# Substitutions in a nanobody against 60S ribosomal protein L26

The starting design is a nanobody that sits against its target, 60S ribosomal protein L26 from Cryptophyceae, using its three CDR loops and part of its framework. All structures and binding outcomes here are computed predictions, not laboratory measurements.

Target: MKFSHQITRSKRKNRKKFSKSSSCERRRKMVSPLSKDLKIKYNVSSVPIRKEDEVQIIRGSFKGKRGKIVQCHRKNFHIFIDKIINAKTSKNSSYVPISPSNVIVTGINLNHDRKIFFSKKMSL

Starting nanobody: QVQLQESGGGLVQAGGSLRLSCAASGSSISDAFPGWYRQAPGKQREFVAISIDDKANYAGSVKGRFTISRDNAKNTVYLQMNSLEPEDTAVYYCNVLEGIDEYWGQGTQVTVSA

Folding the sequences together gives this model.
Amino acid sequence: MKFSHQITRSKRKNRKKFSKSSSCERRRKMVSPLSKDLKIKYNVSSVPIRKEDEVQIIRGSFKGKRGKIVQCHRKNFHIFIDKIINAKTSKNSSYVPISPSNVIVTGINLNHDRKIFFSKKMSL
Amino acid sequence: QVQLQESGGGLVQAGGSLRLSCAASGSSISDAFPGWYRQAPGKQREFVAISIDDKANYAGSVKGRFTISRDNAKNTVYLQMNSLEPEDTAVYYCNVLEGIDEYWGQGTQVTVSA
Repeated sequence: MKFSHQITRSKRKNRKKFSKSSSCERRRKMVSPLSKDLKIKYNVSSVPIRKEDEVQIIRGSFKGKRGKIVQCHRKNFHIFIDKIINAKTSKNSSYVPISPSNVIVTGINLNHDRKIFFSKKMSL
Repeated sequence: QVQLQESGGGLVQAGGSLRLSCAASGSSISDAFPGWYRQAPGKQREFVAISIDDKANYAGSVKGRFTISRDNAKNTVYLQMNSLEPEDTAVYYCNVLEGIDEYWGQGTQVTVSA
């Protein structure tokens, strides 16, 4: 089962029950623009964010810093980036939640799913 | 680790052709994204071509003139360069992306005379 609150995985039933608004908005929010160089290289303007992608923060207190994505929270529309931490407590540091809209992708983790994504996007 | 060796560079007149080769060792390119970059003197390294499975993408300045191909059995990637122009003069680098790791060759000089 793909989703705990949806027992069926039928494409036809999903089209009937859901408008494009909510699901499309969530998918759009978990997408980040590629750097200029990567846009030219892959002929794609943006990519769904994945763990282990390299990003640069373009907005906020950590603007200009780079790091590798260690976790994605799609429900909260947050990503956590290596070395971007709250060091407010002396004992523990926690990762700063960052919005995908505040980063650009500078390095791609090329696993099987990514190969498929780029292969399809480049042919369109 | 993956090691890349470029070859096939040289001097050619405008309108001529060259074929660059990049032999990989240490890992197979069949599951990787091999590509070519170039760097002219005093300029930044720029993208030329990339091979993704059975597809390719090219920089606009070389599209239609350059063709990337690969031979997975020989673990080698090629760049066929046709209709060469003086602006194509640069050191050409082979690049292979495998997972999160990016590998570069030492480069081969291509010089196109007017």

Numbering runs sequentially along each chain rather than following an antibody scheme. The binder's framework and CDR2 meet the target's helical I40, K41 and Y42, with CDR2 also reaching M122 and S123. CDR1 contacts target L110 and K115, while CDR3 lies along the loop at N109 and L110.

Each step alters the binder and is compared with the current lead, initially this design.

## Step 1: N57G

Should N57G be avoided?

Prediction: Yes, binding drops sharply. In CDR2, N57 hydrogen-bonds to the backbone of target I40 and K41 and packs against M122. Glycine has no side chain to do either, which may explain why no reliable pose emerges.

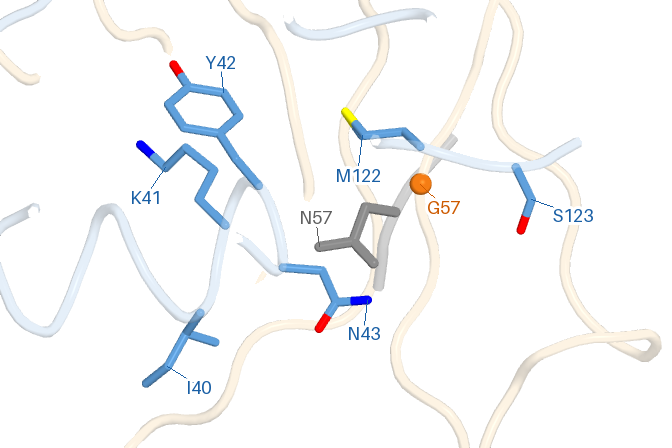
N57G near target I40, K41, Y42 and M122, with the old side chain gray, the new residue orange and target residues blue. Here and below, any dashes link polar atoms that lie close in one sampled model; the description keeps to bonds found in a majority of the models.

## Step 2: N57Q

True or false: N57Q would cost the binder some of its binding.

Prediction: True, much is lost, and the pose is uncertain. Glutamine keeps the amide, but its extra carbon probably misplaces that group relative to the target backbone.

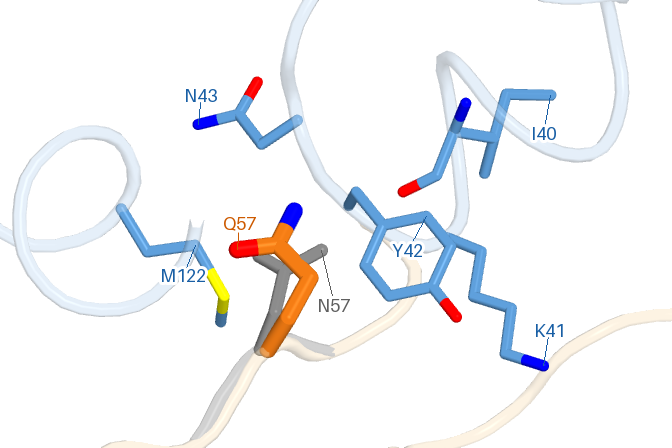
N57Q overlaid on the earlier pose, near target I40, K41, Y42 and M122.

## Step 3: E102M

Is binding preserved in the E102M variant?

Prediction: No, it's greatly reduced, with no dependable placement. E102 in CDR3 only grazes target K41, so direct contacts explain little. Its negative charge may matter near this lysine.

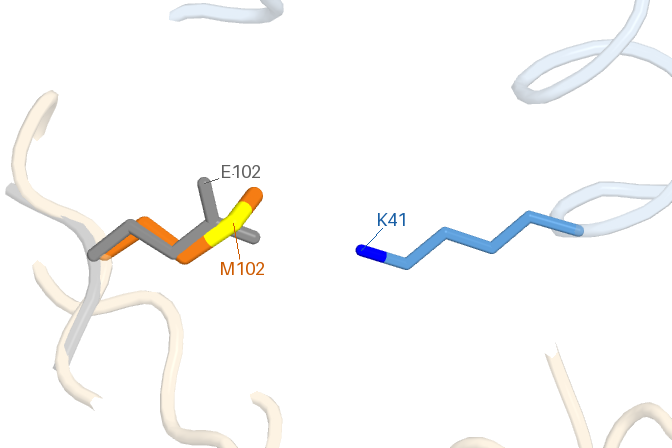
E102M overlaid on the earlier pose, beside target K41.

## Step 4: F33W

Does F33W disrupt the binder's association with the target?

Prediction: Yes, association is disrupted. F33 in CDR1 rests against target L110 and K115. Tryptophan yields no trustworthy pose, perhaps because its larger ring system fits that space poorly.

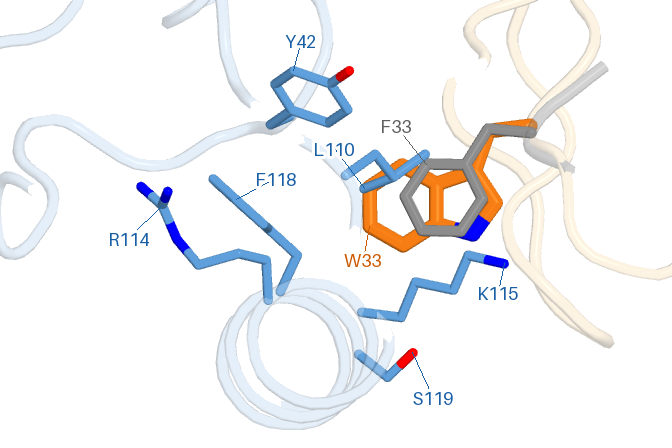
F33W near target Y42, L110, K115 and F118.

## Step 5: D54N

Does D54N affect how well the binder binds?

Prediction: It doesn't appear to. D54 in CDR2 just brushes target S119, and asparagine makes no consistent contact. Elsewhere, binder K55 gains packing with target L124, while binder D31 loses its salt bridge to K115. The lead is unchanged.

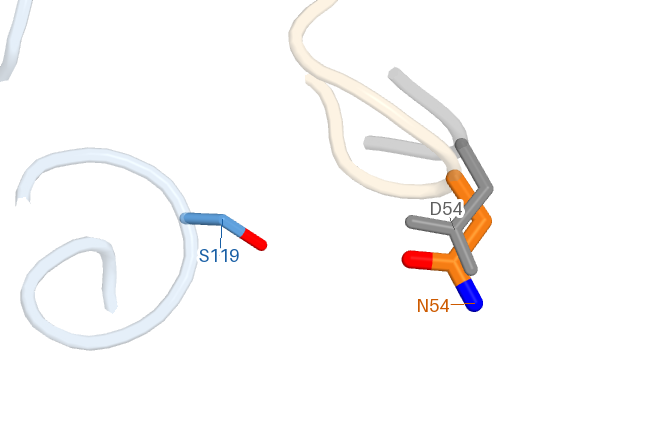
D54N beside target S119.

## Step 6: N57E

Quick sanity check on N57E: gain, loss, or wash?

Prediction: A large loss, with the pose unresolved. Glutamate is longer than asparagine and cannot donate hydrogen bonds to backbone carbonyls. Together with glycine and glutamine, it suggests that target I40 and K41 need both asparagine's reach and its amide.

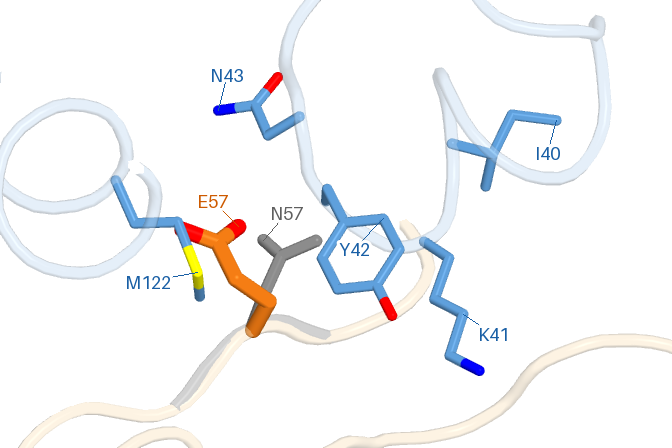
N57E overlaid on the earlier pose, near target I40, K41, Y42 and M122.

## Step 7: G99F

Should G99F be avoided?

Prediction: Yes, binding drops. G99 in CDR3 forms a backbone-to-backbone hydrogen bond with target L110. With phenylalanine the binder has no convincing placement, possibly because the rigid ring crowds this close approach.

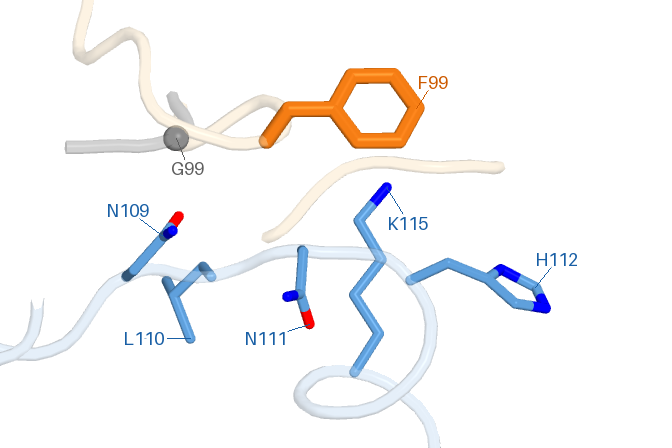
G99F near target N109, L110 and N111.

## Step 8: I50L + A56P

True or false: I50L + A56P would cost the binder some of its binding.

Prediction: True, a great deal is lost, and no clear pose remains. In CDR2, I50 packs against target K41 and Y42, while A56 skims M122. Leucine changes the branching and proline constrains the backbone beside binder N57. Either or both could be responsible.

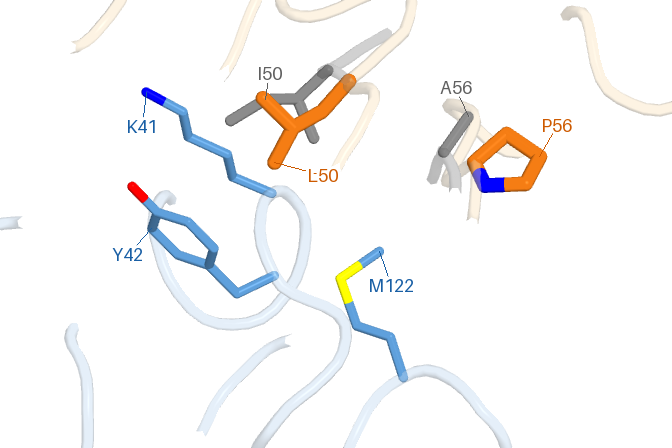
I50L + A56P near target K41, Y42 and M122.

## Step 9: K55G

Is binding preserved in the K55G variant?

Prediction: No, it's reduced, and the pose is in doubt. K55 lies against target S123. Glycine removes the side chain and may also loosen CDR2.

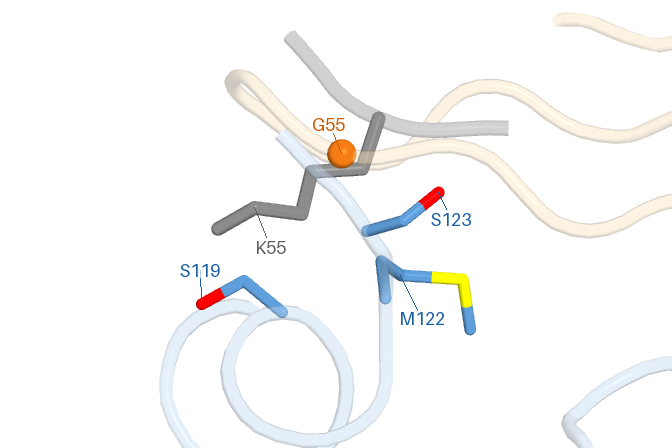
K55G near target S119, M122 and S123.

## Step 10: L97S

Does L97S disrupt the binder's association with the target?

Prediction: No, association is promoted. In CDR3, leucine's packing against target L110 gives way to a serine hydrogen bond with K41. Binder E102 also gains a salt bridge to K41, although the bridge from binder D31 to K115 disappears. The smaller residue may let polar partners reach K41 more easily. This variant becomes the current lead.

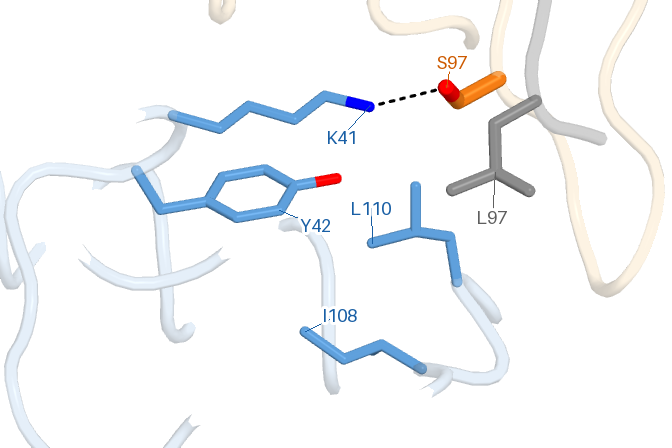
L97S near target K41, Y42 and L110.

## Step 11: A56G + I100R

Does A56G + I100R affect how well the binder binds?

Prediction: It seems to, and binding improves. Binder position 56 still only skims target M122. In CDR3, arginine keeps isoleucine's packing against target N109 and reaches E52 to form a salt bridge, despite the like charge of nearby K68. That bridge is a plausible cause, but neither substitution is tried alone. Both are carried forward.

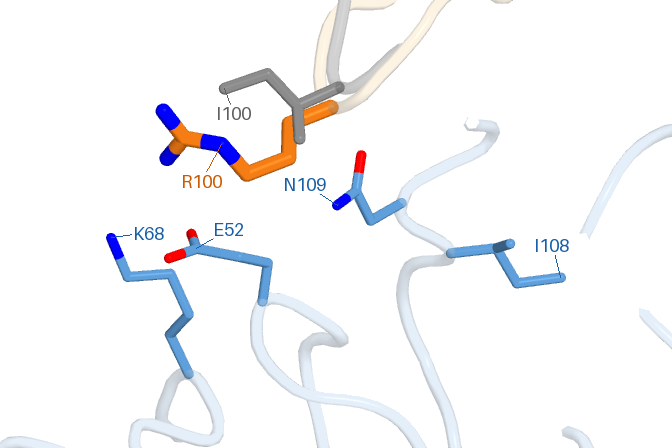
I100R near target E52, K68 and N109.

## Step 12: S97P

Quick sanity check on S97P: gain, loss, or wash?

Prediction: Gain. Proline gives up serine's hydrogen bond to target K41 and restores packing against L110. Binder I52, meanwhile, loses contact with target F118 and S119. Serine and proline are both more compact than leucine, so size may matter more than the hydrogen bond, and proline may also steady CDR3. S97P joins the current lead.

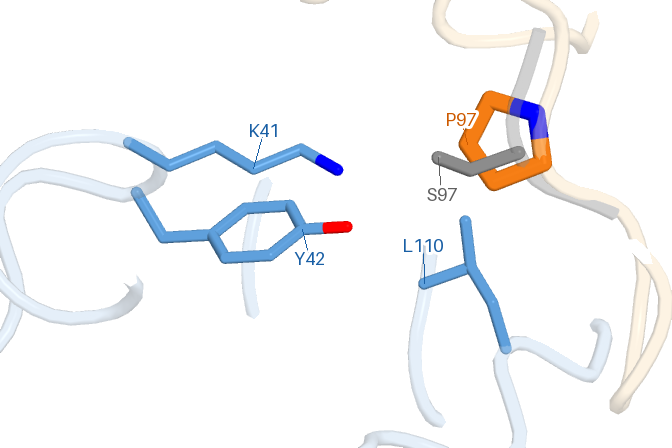
S97P near target K41, Y42 and L110.

## Step 13: F33E

Should F33E be avoided?

Prediction: Yes, binding drops steeply. In the current lead, F33 nestles among target Y42, L110, K115 and F118. Glutamate keeps L110 and forms a salt bridge with K115 but loses the aromatic neighbors.

Binder K55 gains a hydrogen bond to the backbone of target S119. However, the binder loses D53's hydrogen bond to S119, P97's packing on L110 and E98's salt bridge to K115. A charge seems a poor substitute for a ring in this largely hydrophobic patch.

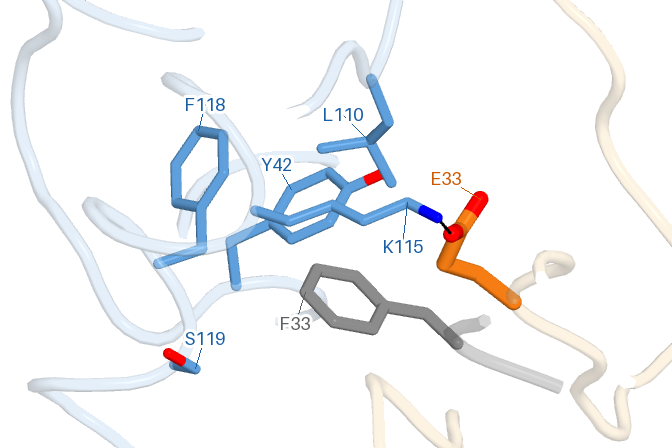
F33E near target Y42, L110, K115 and F118.

## Step 14: G99K

True or false: G99K would cost the binder some of its binding.

Prediction: False; binding is retained. The backbone hydrogen bond to target L110 survives, so glycine is not essential here. Flexible lysine may swing clear where phenylalanine, tried in an earlier lead, could not. The current lead keeps G99.

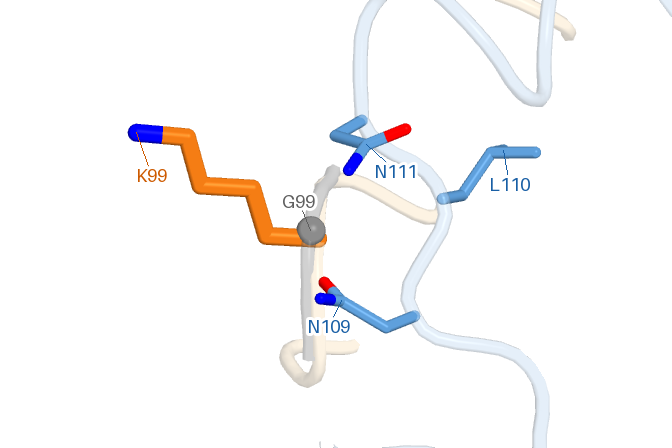
G99K near target N109, L110 and N111.

## Step 15: D31S

Is binding preserved in the D31S variant?

Prediction: Yes, essentially preserved. In the current lead, D31 in CDR1 hydrogen-bonds to target K115 through its own backbone, and serine does the same. The charge appears dispensable, but with nothing gained, D31 stays.

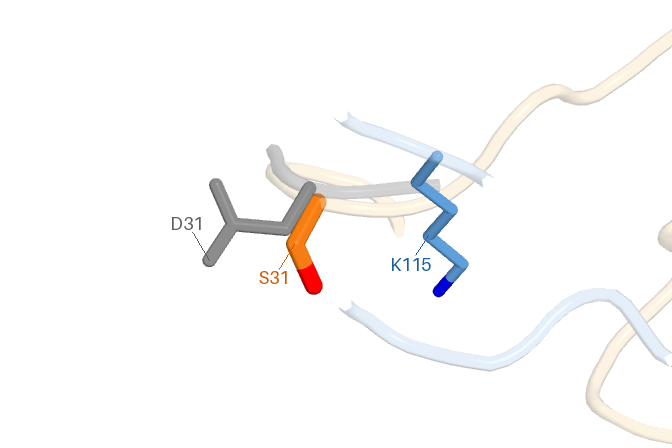
D31S beside target K115.

## Step 16: I50H

Does I50H disrupt the binder's association with the target?

Prediction: Yes, association weakens. Histidine keeps the packing against target K41 and Y42 and adds a hydrogen bond to K41's backbone, while binder I52 regains F118. These contacts don't explain the decline, though burying a polar ring may carry a cost. I50 stays.

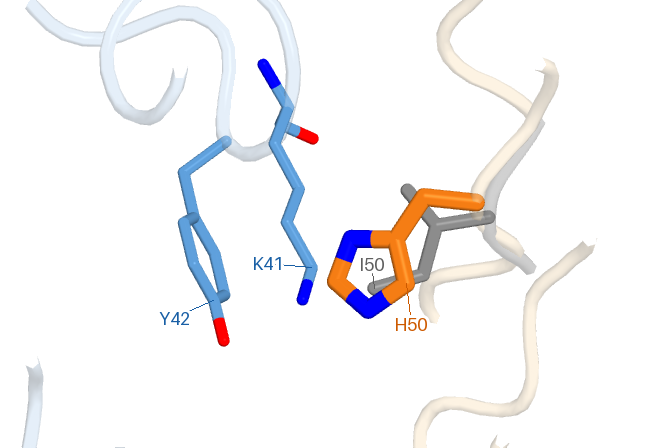
I50H near target K41 and Y42.

## The final design

The best design comes from step 12 and carries A56G + L97P + I100R. It is predicted to bind far better than the start, with a confidently modelled interface.

Final nanobody: QVQLQESGGGLVQAGGSLRLSCAASGSSISDAFPGWYRQAPGKQREFVAISIDDKGNYAGSVKGRFTISRDNAKNTVYLQMNSLEPEDTAVYYCNVPEGRDEYWGQGTQVTVSA

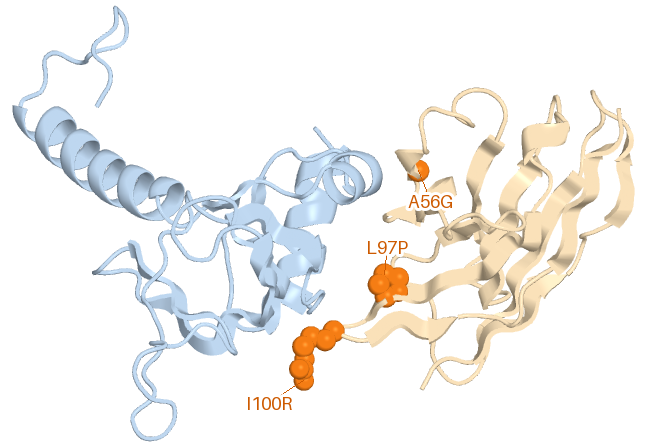
The final complex, with the target pale blue, the binder pale orange and side chains that differ from the start as orange spheres.

## What this target wants

Around target I40, K41 and Y42, the predictions favor asparagine at binder position 57 for backbone hydrogen bonds and isoleucine at 50 for packing. Framework Y37 and F47 also contact this helix, though neither is varied. Target Y42, L110, K115 and F118 form a patch that suits phenylalanine at binder position 33, and binder K55 is worth keeping beside target M122.

In CDR3, the predictions favor a compact residue at 97, with proline the best tried, and a backbone at 99 free to pair with target L110. Arginine at 100, facing target E52, is favored in combination with G56. The acidic E102 is best retained. Binder positions 31 and 54 tolerate the small, neutral replacements tried.

The substitutions to avoid, on these predictions, are glycine, glutamine or glutamate at 57, tryptophan or glutamate at 33, histidine at 50, glycine at 55, phenylalanine at 99, methionine at 102, and the pair I50L + A56P.